The target was an exosome subunit from Pyrobaculum.

Target sequence: MRCRYVEISVIIHATESLERVLEALRNFFGPLPIVVEVYEGHHGNPIYLATSYVEDCDGLLDKLCAAFSREVPASRGEGEGLYYLRLDKQALARGQVRAVDHDDVVRLKIRTKGDLCTG

Starting binder: QNYDKMTLYLNKNLKPSDSDEDAELMEKIEQMDEEELLMFYKILSRRGLKRARRFVGIYLKKRIRQ

Predicted complex (target, then binder):
């Protein structure tokens, strides 16, 4: 077992379709248990934080590695096997996986036993 | 496929004395099976959502003893 866990998070604003963002997550990551925390924004509008946590995630790593041709542009964290990846939220809503360096993202925290991609 | 069963909504303004929100949360988790409860327990633990985790934990213990 190579993948210890993947932690998934995304901030969803009131101007977005919450249902469409959650569907986009499940279309790529599979059937996810999701906790949605509802916060009040500065103007009284709702802000949503959707999170999930999955173990036994080797298949998900394989899917990510295939999507990026085994060159996943993840940042390394402190300690061994800790990676951070930011996926464009709007691209994911269209079924596309695109790593970006802005803030409108789905955030992945990935813990592994060794390299992110094999083979 | 309907993923409503796999989504748990929590209000960030939930206070320890808000018994109506506690009752609503308990109604939602009461219908979960052991596998679902465990999945949510792990997410709630990672988020530090102690109140919701406590309620899920109560039901998880009941399932294990049966």
């Amino acid at each position: 077992m190579r993948c210890r866990y993947v932690e998934i998070s995304v901030i969803i604003h009131a101007t977005e379709s919450l249902e469409r963002v959650l569907e986009a997550l499940r279309n790529f990551f599979g059937p996810l248990p999701i906790v949605v925390e509802v916060y009040e924004g500065h103007h009284g509008n709702p802000i949503y934080l959707a999170t999930s946590y999955v173990e036994d995630c080797d298949g998900l790593l394989d899917k990510l590695c295939a999507a990026f041709s085994r060159e996943v542009p993840a940042s390394r964290g402190e300690g061994e096997g800790l990676y951070y990846l930011r996926l464009d939220k709007q691209a994911l809503a269209r079924g596309q996986v695109r790593a970006v360096d802005h803030d409108d993202v789905v955030r992945l925290k990935i813990r592994t036993k060794g390299d992110l991609c094999t083979g | 496929q309907n993923y409503d069963k796999m989504t748990l909504y929590l209000n960030k303004n939930l206070k320890p004395s808000d018994s109506d929100e506690d009752a609503e949360l308990m109604e939602k988790i009461e219908q979960m099976d052991e596998e679902e409860l465990l999945m949510f327990y792990k997410i709630l633990s990672r988020r530090g959502l102690k109140r919701a985790r406590r309620f899920v934990g109560i039901y998880l213990k009941k399932r294990i003893r049966q």

All structures and binding effects described here were computed, and none was measured.

## Candidate 1: Y3, N11 and R46

Editing the binder with Y3→N, N11→P and R46→H was predicted to reduce binding relative to the starting design. R46, on the binder's second helix, had formed a salt bridge with target E7 and a hydrogen bond with Y5. Histidine kept only a hydrogen bond to E7 and contact with E7 and Y53. Y3 had rested against target R26 and P31, whereas asparagine merely grazed R26. Backbone hydrogen bonds to target V38 also disappeared, perhaps because proline distorted the binder's strand.

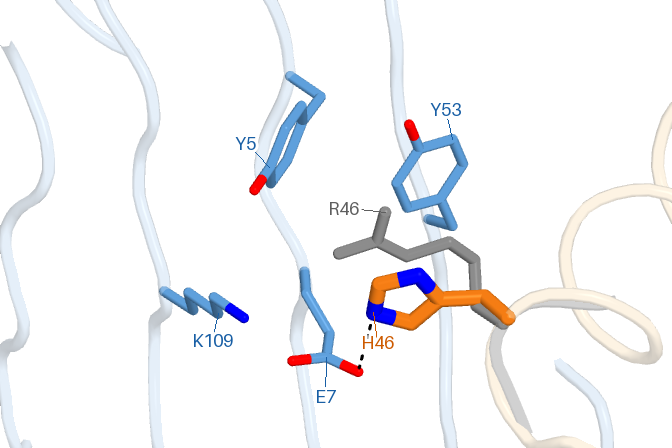
R46→H near target Y5, E7, Y53 and K109, with the old side chain gray, the new one orange and target residues blue. Dashes in these pictures mark polar contacts in a single prediction; some don't hold up in repeat predictions, and the text doesn't count them.

## Candidate 2: L8, N13 and R47

Carrying L8→M, N13→A and R47→Q, the binder was expected to be far weaker than the best design so far. No reliable placement on the target emerged, so the new contacts were unknown. Originally, L8 had made backbone hydrogen bonds to target I34 and V36, N13 had brushed E40, and R47 had formed a salt bridge with E37, which neutral glutamine cannot do.

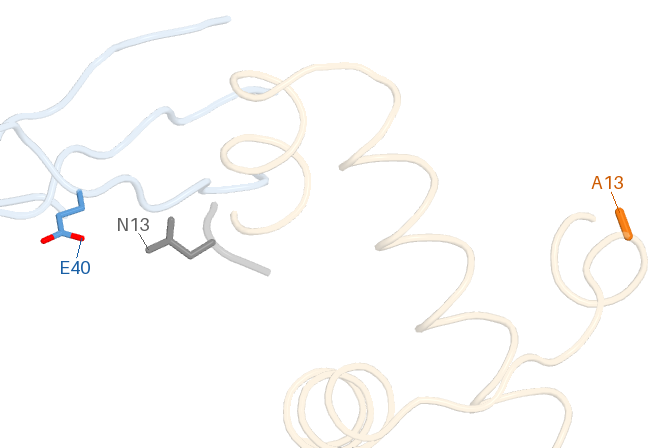
N13→A near target E40, with the variant laid onto the earlier design's pose.

## Candidate 3: Y9, L44 and R46

With Y9→A, L44→V and R46→E in place, predicted binding fell sharply. Y9, on the binder's strand, had covered target L18 and V36, and L44, on the second helix, had met V35. Their smaller replacements hardly reached these hydrophobic residues. Glutamate at 46 also put a negative charge beside target E7, likely turning attraction into repulsion.

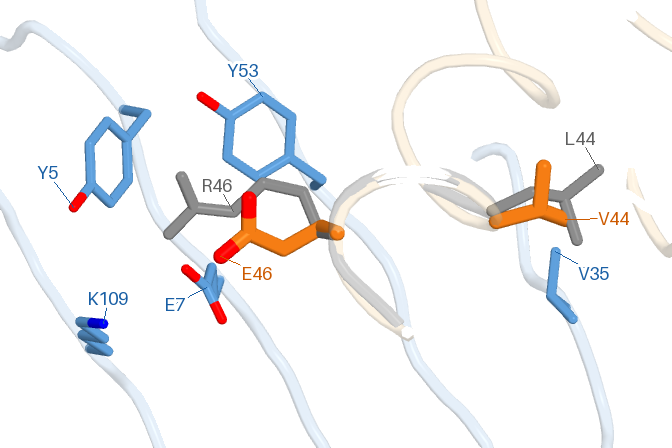
R46→E and L44→V with target Y5, E7, V35, Y53 and K109.

## Candidate 4: N13, R46, R47 and L49

Next to the best design so far, the variant with N13→A, R46→E, R47→L and L49→K bound much worse in the prediction. Both arginines gave up their salt bridges, to target E7 and E37. There was some compensation: binder L47 lay against target V35 and T51, and the new loop lysine paired with E37. A13 had no lasting contact. Stripping positive charge from a helix facing glutamates plausibly outweighed the gains.

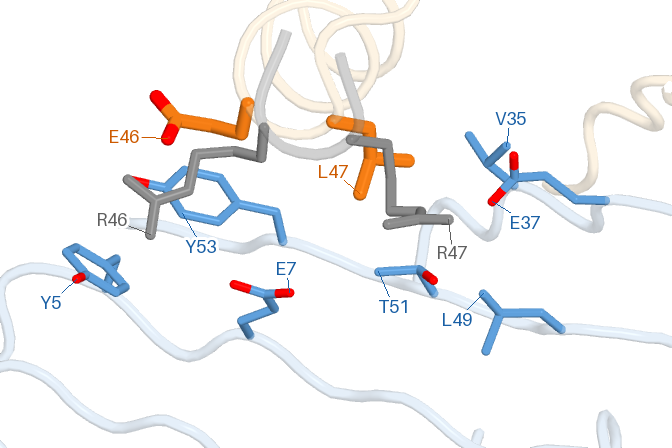
R46→E and R47→L with target Y5, E7, V35, E37, L49, T51 and Y53.

## Candidate 5: L10, K12 and R54

The variant with L10→I, K12→M and R54→S was predicted to bind the target better. Isoleucine, whose branched shape suits strands, kept the backbone hydrogen bonds to target V36 and V38, though it lost leucine's contact with V35. Methionine, in the following loop, preserved lysine's contacts with target V38 and Y39 and added E37. Position 54, on the third helix, stayed clear of the target. No edit could be credited alone, and all three were carried forward.

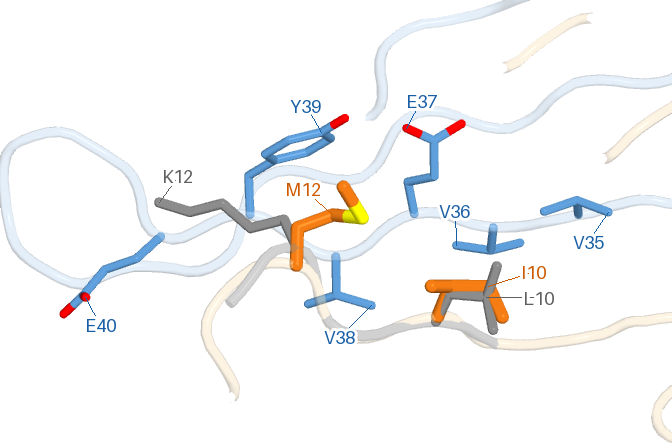
K12→M and L10→I along target V35 through E40.

## Candidate 6: Q1, L8, M12 and R46

The computed effect of Q1→A, L8→M, M12→W and R46→N was to reduce binding relative to the best design so far, now candidate 5. Asparagine replaced the salt bridge to target E7 with a hydrogen bond and no longer reached Y5. Bulky tryptophan kept the backbone bond to target V38 but stopped nestling against that residue. M8 preserved its strand pairing, and position 1 stayed off the interface.

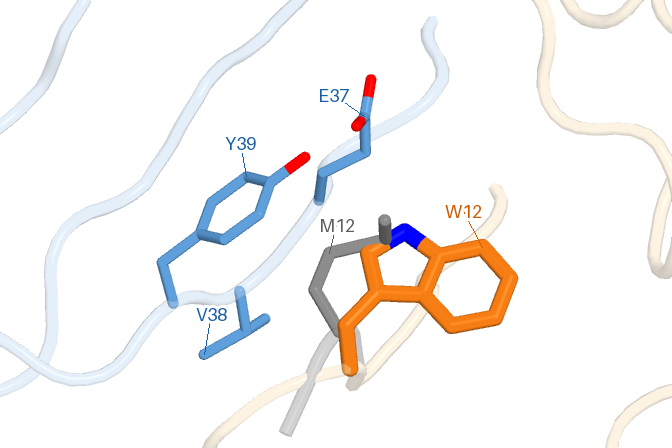
M12→W beside target E37, V38 and Y39.

## Candidate 7: L8, Y9, F40 and K42

Carrying L8→I, Y9→L, F40→W and K42→Y, the binder was modelled as much weaker than the best design so far. I8 kept its backbone bonds, but L9 traded target L18 for V38. On the second helix, Y42 offered target E55 a hydrogen bond in place of a salt bridge. W40 added contact with target I34, while binder I43 and L44 lost S52 and V35, respectively, suggesting that the larger rings unsettled the helix.

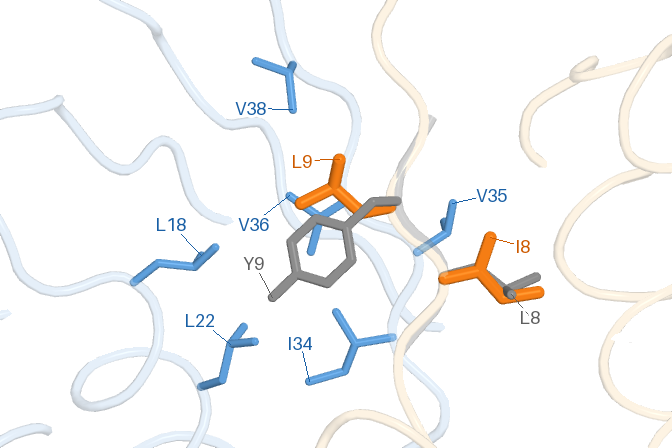
Y9→L and L8→I with target L18, L22, I34, V35, V36 and V38.

## Candidate 8: Y9, K42 and R47

With Y9→F, K42→R and R47→A in place, predicted binding fell. The first two edits were conservative: phenylalanine still covered target L18 and V36, and arginine still paired with E55. Alanine at 47, however, lost both the salt bridge to target E37 and the contact with T51, making it the likeliest cause.

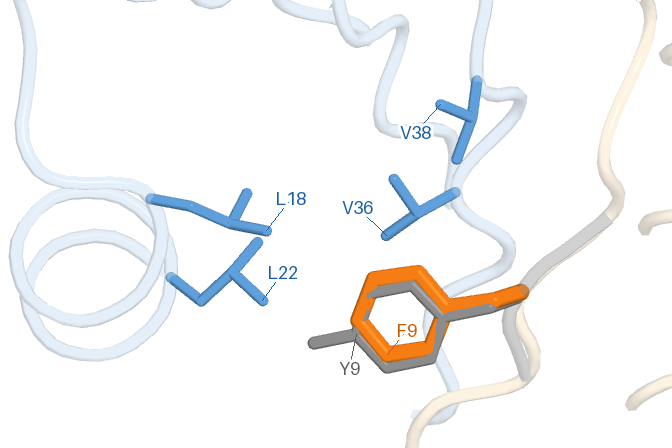
Y9→F with target L18, L22, V36 and V38.

## Candidate 9: L8, Y9 and M39

Next to the best design so far, the variant with L8→E, Y9→F and M39→F was predicted to bind far worse. Both new rings found additional partners, F9 reaching target V38 and Y48, and F39 reaching V35 and S52. But E8 lost the backbone hydrogen bonds to target I34 and V36, and binder M6 and N13 lost theirs to R26 and E40. A charge beside the target's hydrophobic strand may have disrupted the pairing.

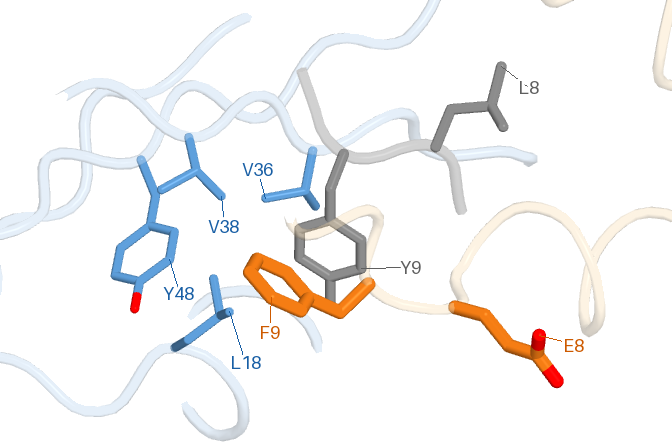
Y9→F and L8→E with target L18, V36, V38 and Y48, the old binder laid onto the new pose.

## Candidate 10: Q1, M6, M12 and I43

The variant with Q1→N, M6→G, M12→Q and I43→T bound worse in the prediction. I43 had reached from the second helix to target P33, V35, T51, S52 and Y53. Smaller, polar threonine lost P33 and T51 while hydrogen bonding to the Y53 backbone. Glycine at loop position 6 also let go of target P33, and Q12 exchanged side-chain contact with V38 for a hydrogen bond to E37. N1 remained free. The new polar bonds apparently did not repay the lost hydrophobic contact.

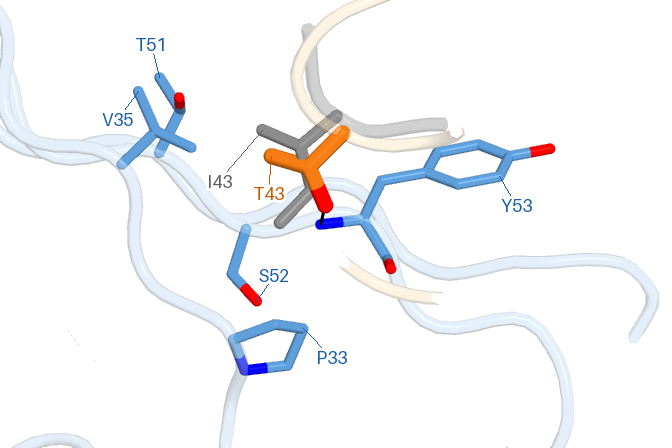
I43→T with target P33, V35, T51, S52 and Y53.

## Candidate 11: Q1, L8 and L49

Together, Q1→N, L8→Q and L49→F were predicted to reduce binding greatly. The binder could not be placed with any certainty. Position 1 had been off the interface, and binder L49 had leaned on target E37. A polar residue at 8, within the paired strand, was a plausible cause, though there were no new contacts to confirm it.

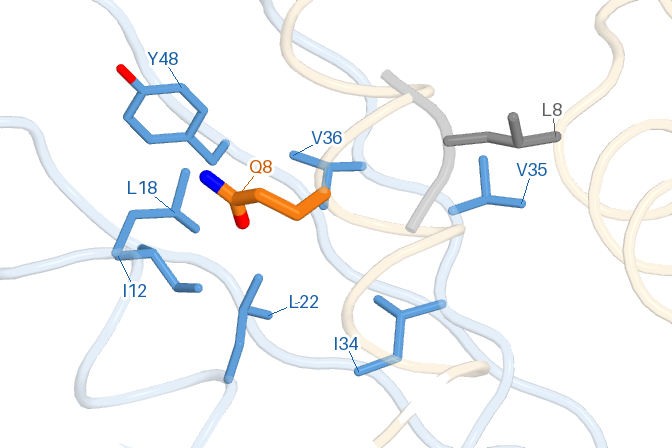
L8→Q with target I12, L18, L22, I34, V35, V36 and Y48, the variant laid onto the earlier design's pose.

## Candidate 12: I10, M12, K42 and R47

Carrying I10→L, M12→F, K42→A and R47→L, the binder was expected to be far weaker than the best design so far. L10 regained target V35, but F12 lost all of methionine's contacts, including the backbone bond to V38, and neighboring N13 released target E40. The helix also surrendered its salt bridges to target E55 and E37, for which L47's new contact with V35 seemed a poor exchange.

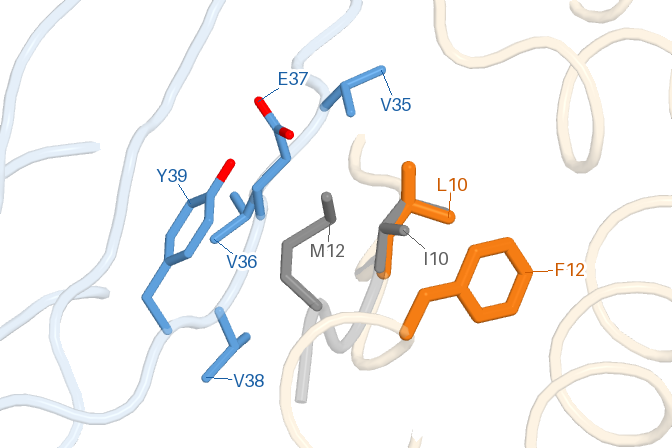
I10→L and M12→F along target V35 through Y39.

## Candidate 13: L8, I10, F40 and K42

With L8→S, I10→F, F40→Y and K42→R in place, predicted binding dropped steeply, and no dependable bound arrangement was found. L8 and I10 had anchored the pairing with the target's strand, F40 had covered target P33 and V35, and K42 had paired with E55. Shrinking one strand residue while enlarging another may have spoiled the fit or the binder's own fold.

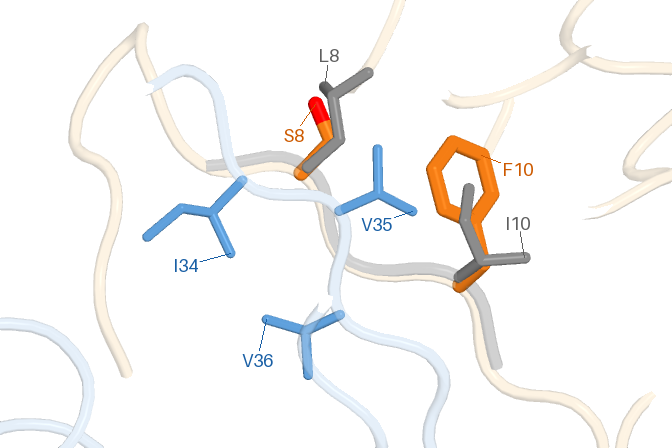
I10→F and L8→S with target I34, V35 and V36.

## Candidate 14: D20, E36 and M39

Next to the best design so far, the variant with D20→E, E36→L and M39→Q was predicted to bind better. Position 20, on the first helix, stayed away from the target. On the second helix, L36 brushed target P33, which glutamate had not, and Q39 kept methionine's contact with that proline. Binder Y3 and M6 gained target P31, and F40 gained I34, suggesting a snugger fit around this nonpolar loop. All three edits were kept.

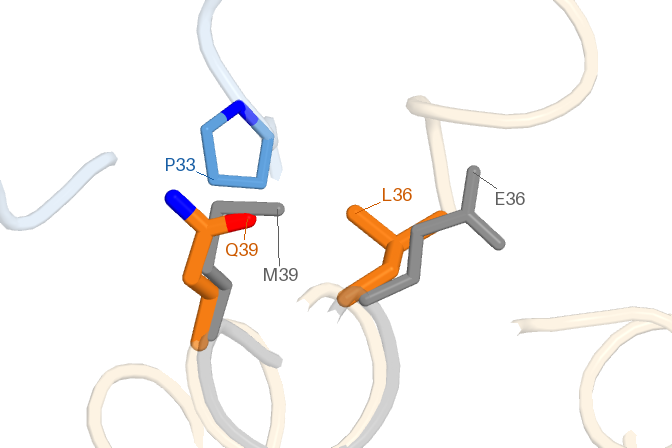
M39→Q and E36→L beside target P33.

## Candidate 15: M6, F40 and R47

The variant with M6→E, F40→L and R47→Y bound much worse in the prediction than candidate 14, the best design so far. E6 kept its backbone bonds but lost methionine's hold on target P31, L32 and P33, and binder Y3 came away too. L40 only skimmed the hydrophobic patch that phenylalanine had covered. Y47 hydrogen bonded to the target's S52 backbone but could not replace the salt bridge to E37.

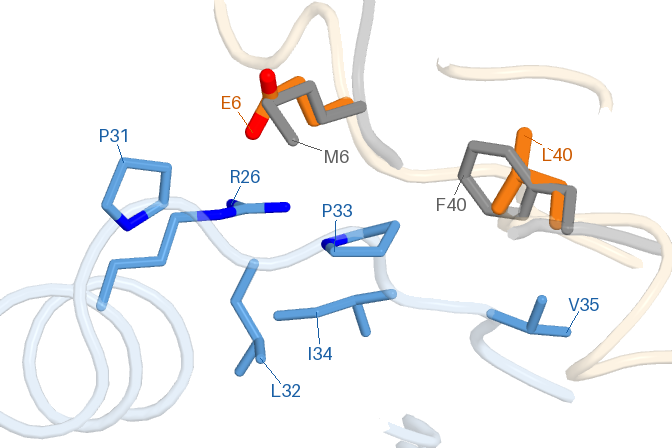
M6→E and F40→L with target R26 and P31 through V35.

## Candidate 16: Y3, F40 and R47

The computed effect of Y3→H, F40→A and R47→N was a large reduction in binding. Alanine left target I34 and V35 and scarcely reached P33, while histidine lost P31 and only grazed R26. N47 hydrogen bonded to target E37 and T51, but without arginine's charge. Losing both aromatic coverage and a salt bridge likely explained the drop.

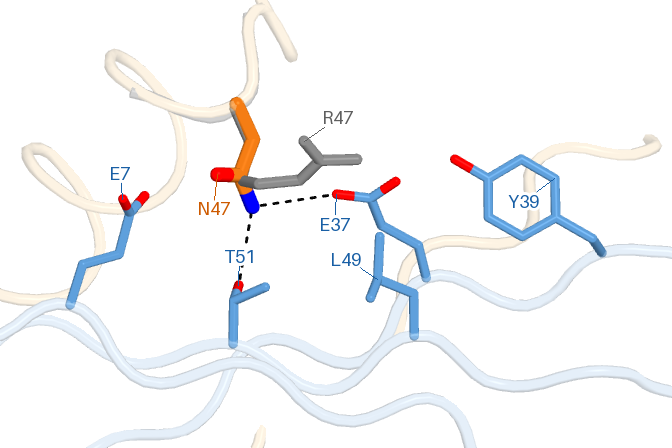
R47→N with target E7, E37, Y39, L49 and T51.

## Candidate 17: Y3, F40, L44 and R46

Carrying Y3→N, F40→I, L44→A and R46→H, the binder was modelled as weaker than the best design so far. N3 hydrogen bonded to target R26 but lost P31. I40 held target P33 and V35 without I34, and A44 no longer reached V35. H46 again reduced the salt bridge with target E7 to a hydrogen bond. These small losses may have added up.

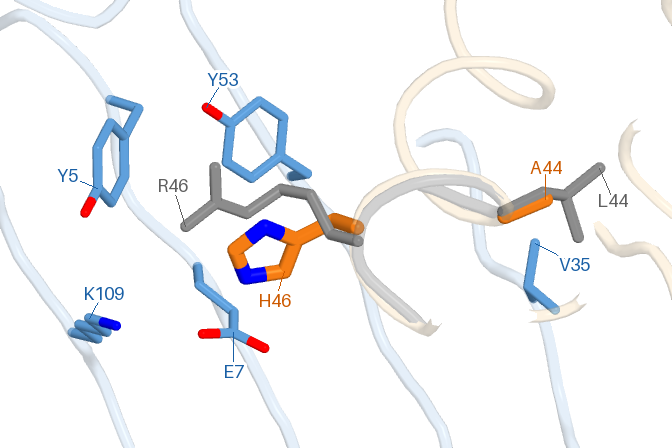
R46→H and L44→A with target Y5, E7, V35, Y53 and K109.

## Candidate 18: P16, E24, K28 and I58

With P16→I, E24→I, K28→Q and I58→K in place, predicted binding rose. These positions lay in a loop and in the first and third helices, and none engaged the target before or after. Binder L8 gained contact with target V35, and N11 with V38. An indirect effect through the binder's fold was possible, but the contacts did not establish a cause. All four edits were carried forward.

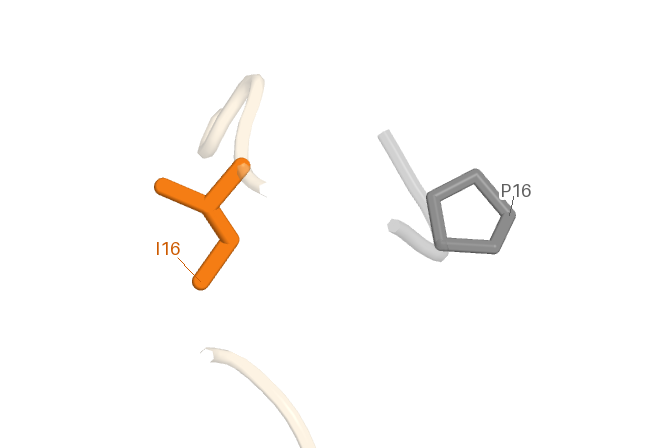
P16→I, the old binder laid onto the new pose, with no target residue close enough to draw.

## Candidate 19: M26, L38 and R65

Next to the best design so far, now candidate 18, the variant with M26→E, L38→E and R65→A was predicted to bind far worse. None of these helix positions had been in the interface, and A65 remained outside it, but the binder shifted on the target. E26 paired with target R107 while approaching negatively charged D103, and E38 met Y53 close to E55. Binder Y3 lost target R26, and M6 lost P31 and L32. Like-charge repulsion or a disturbed binder core could have been responsible.

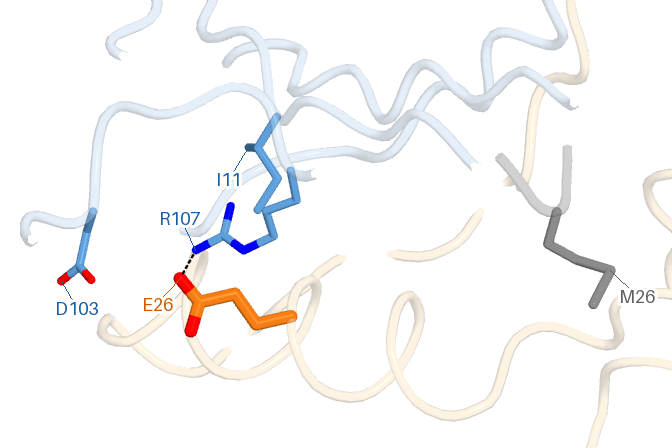
M26→E with target I11, D103 and R107, the old binder laid onto the new pose.

## What the predictions favored

The best design overall was candidate 18, which combined L10→I, K12→M, P16→I, D20→E, E24→I, K28→Q, E36→L, M39→Q, R54→S and I58→K. It was predicted to bind far better than the starting design, with a confidently modelled interface.

Final binder: QNYDKMTLYINMNLKISDSEEDAILMEQIEQMDEELLLQFYKILSRRGLKRARSFVGKYLKKRIRQ

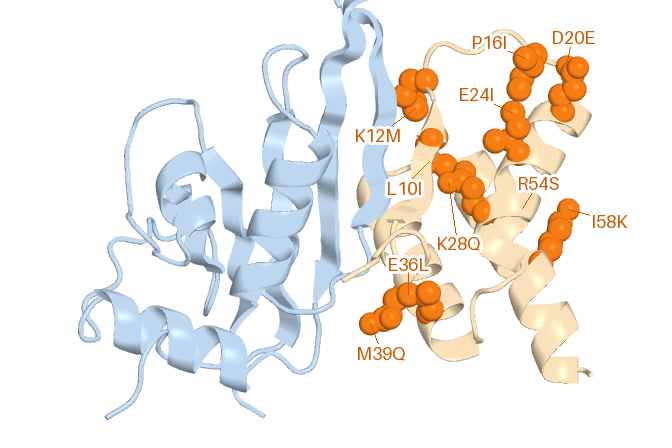
The final complex, with the target pale blue, the binder pale orange and side chains that differ from the start as orange spheres.

Because edits always came in groups, the preferences at single positions were inferences. The predictions favored a binder strand paired with target I34 through V38, using backbone hydrogen bonds from binder positions 6, 8, 10 and 12. Its preferred side chains were largely hydrophobic: methionine at 6 against the target's P31 to P33 loop, leucine at 8, tyrosine at 9 over target L18 and V36, isoleucine at 10 and flexible methionine at 12. Binder Y3 and N13 held the ends, at target R26 and E40.

On the second helix, the predictions favored F40, I43 and L44 covering the hydrophobic surface around target P33 and V35, flanked by positive charges: K42 for target E55, R46 for E7 and R47 for E37.

They disfavored replacing L8 or F40, even with similar residues, shrinking the hydrophobic contacts, putting large rings at 12, removing the helix's positive charges, and adding glutamates near the target's acidic residues. Every improved candidate left the strand pairing and those salt bridges intact.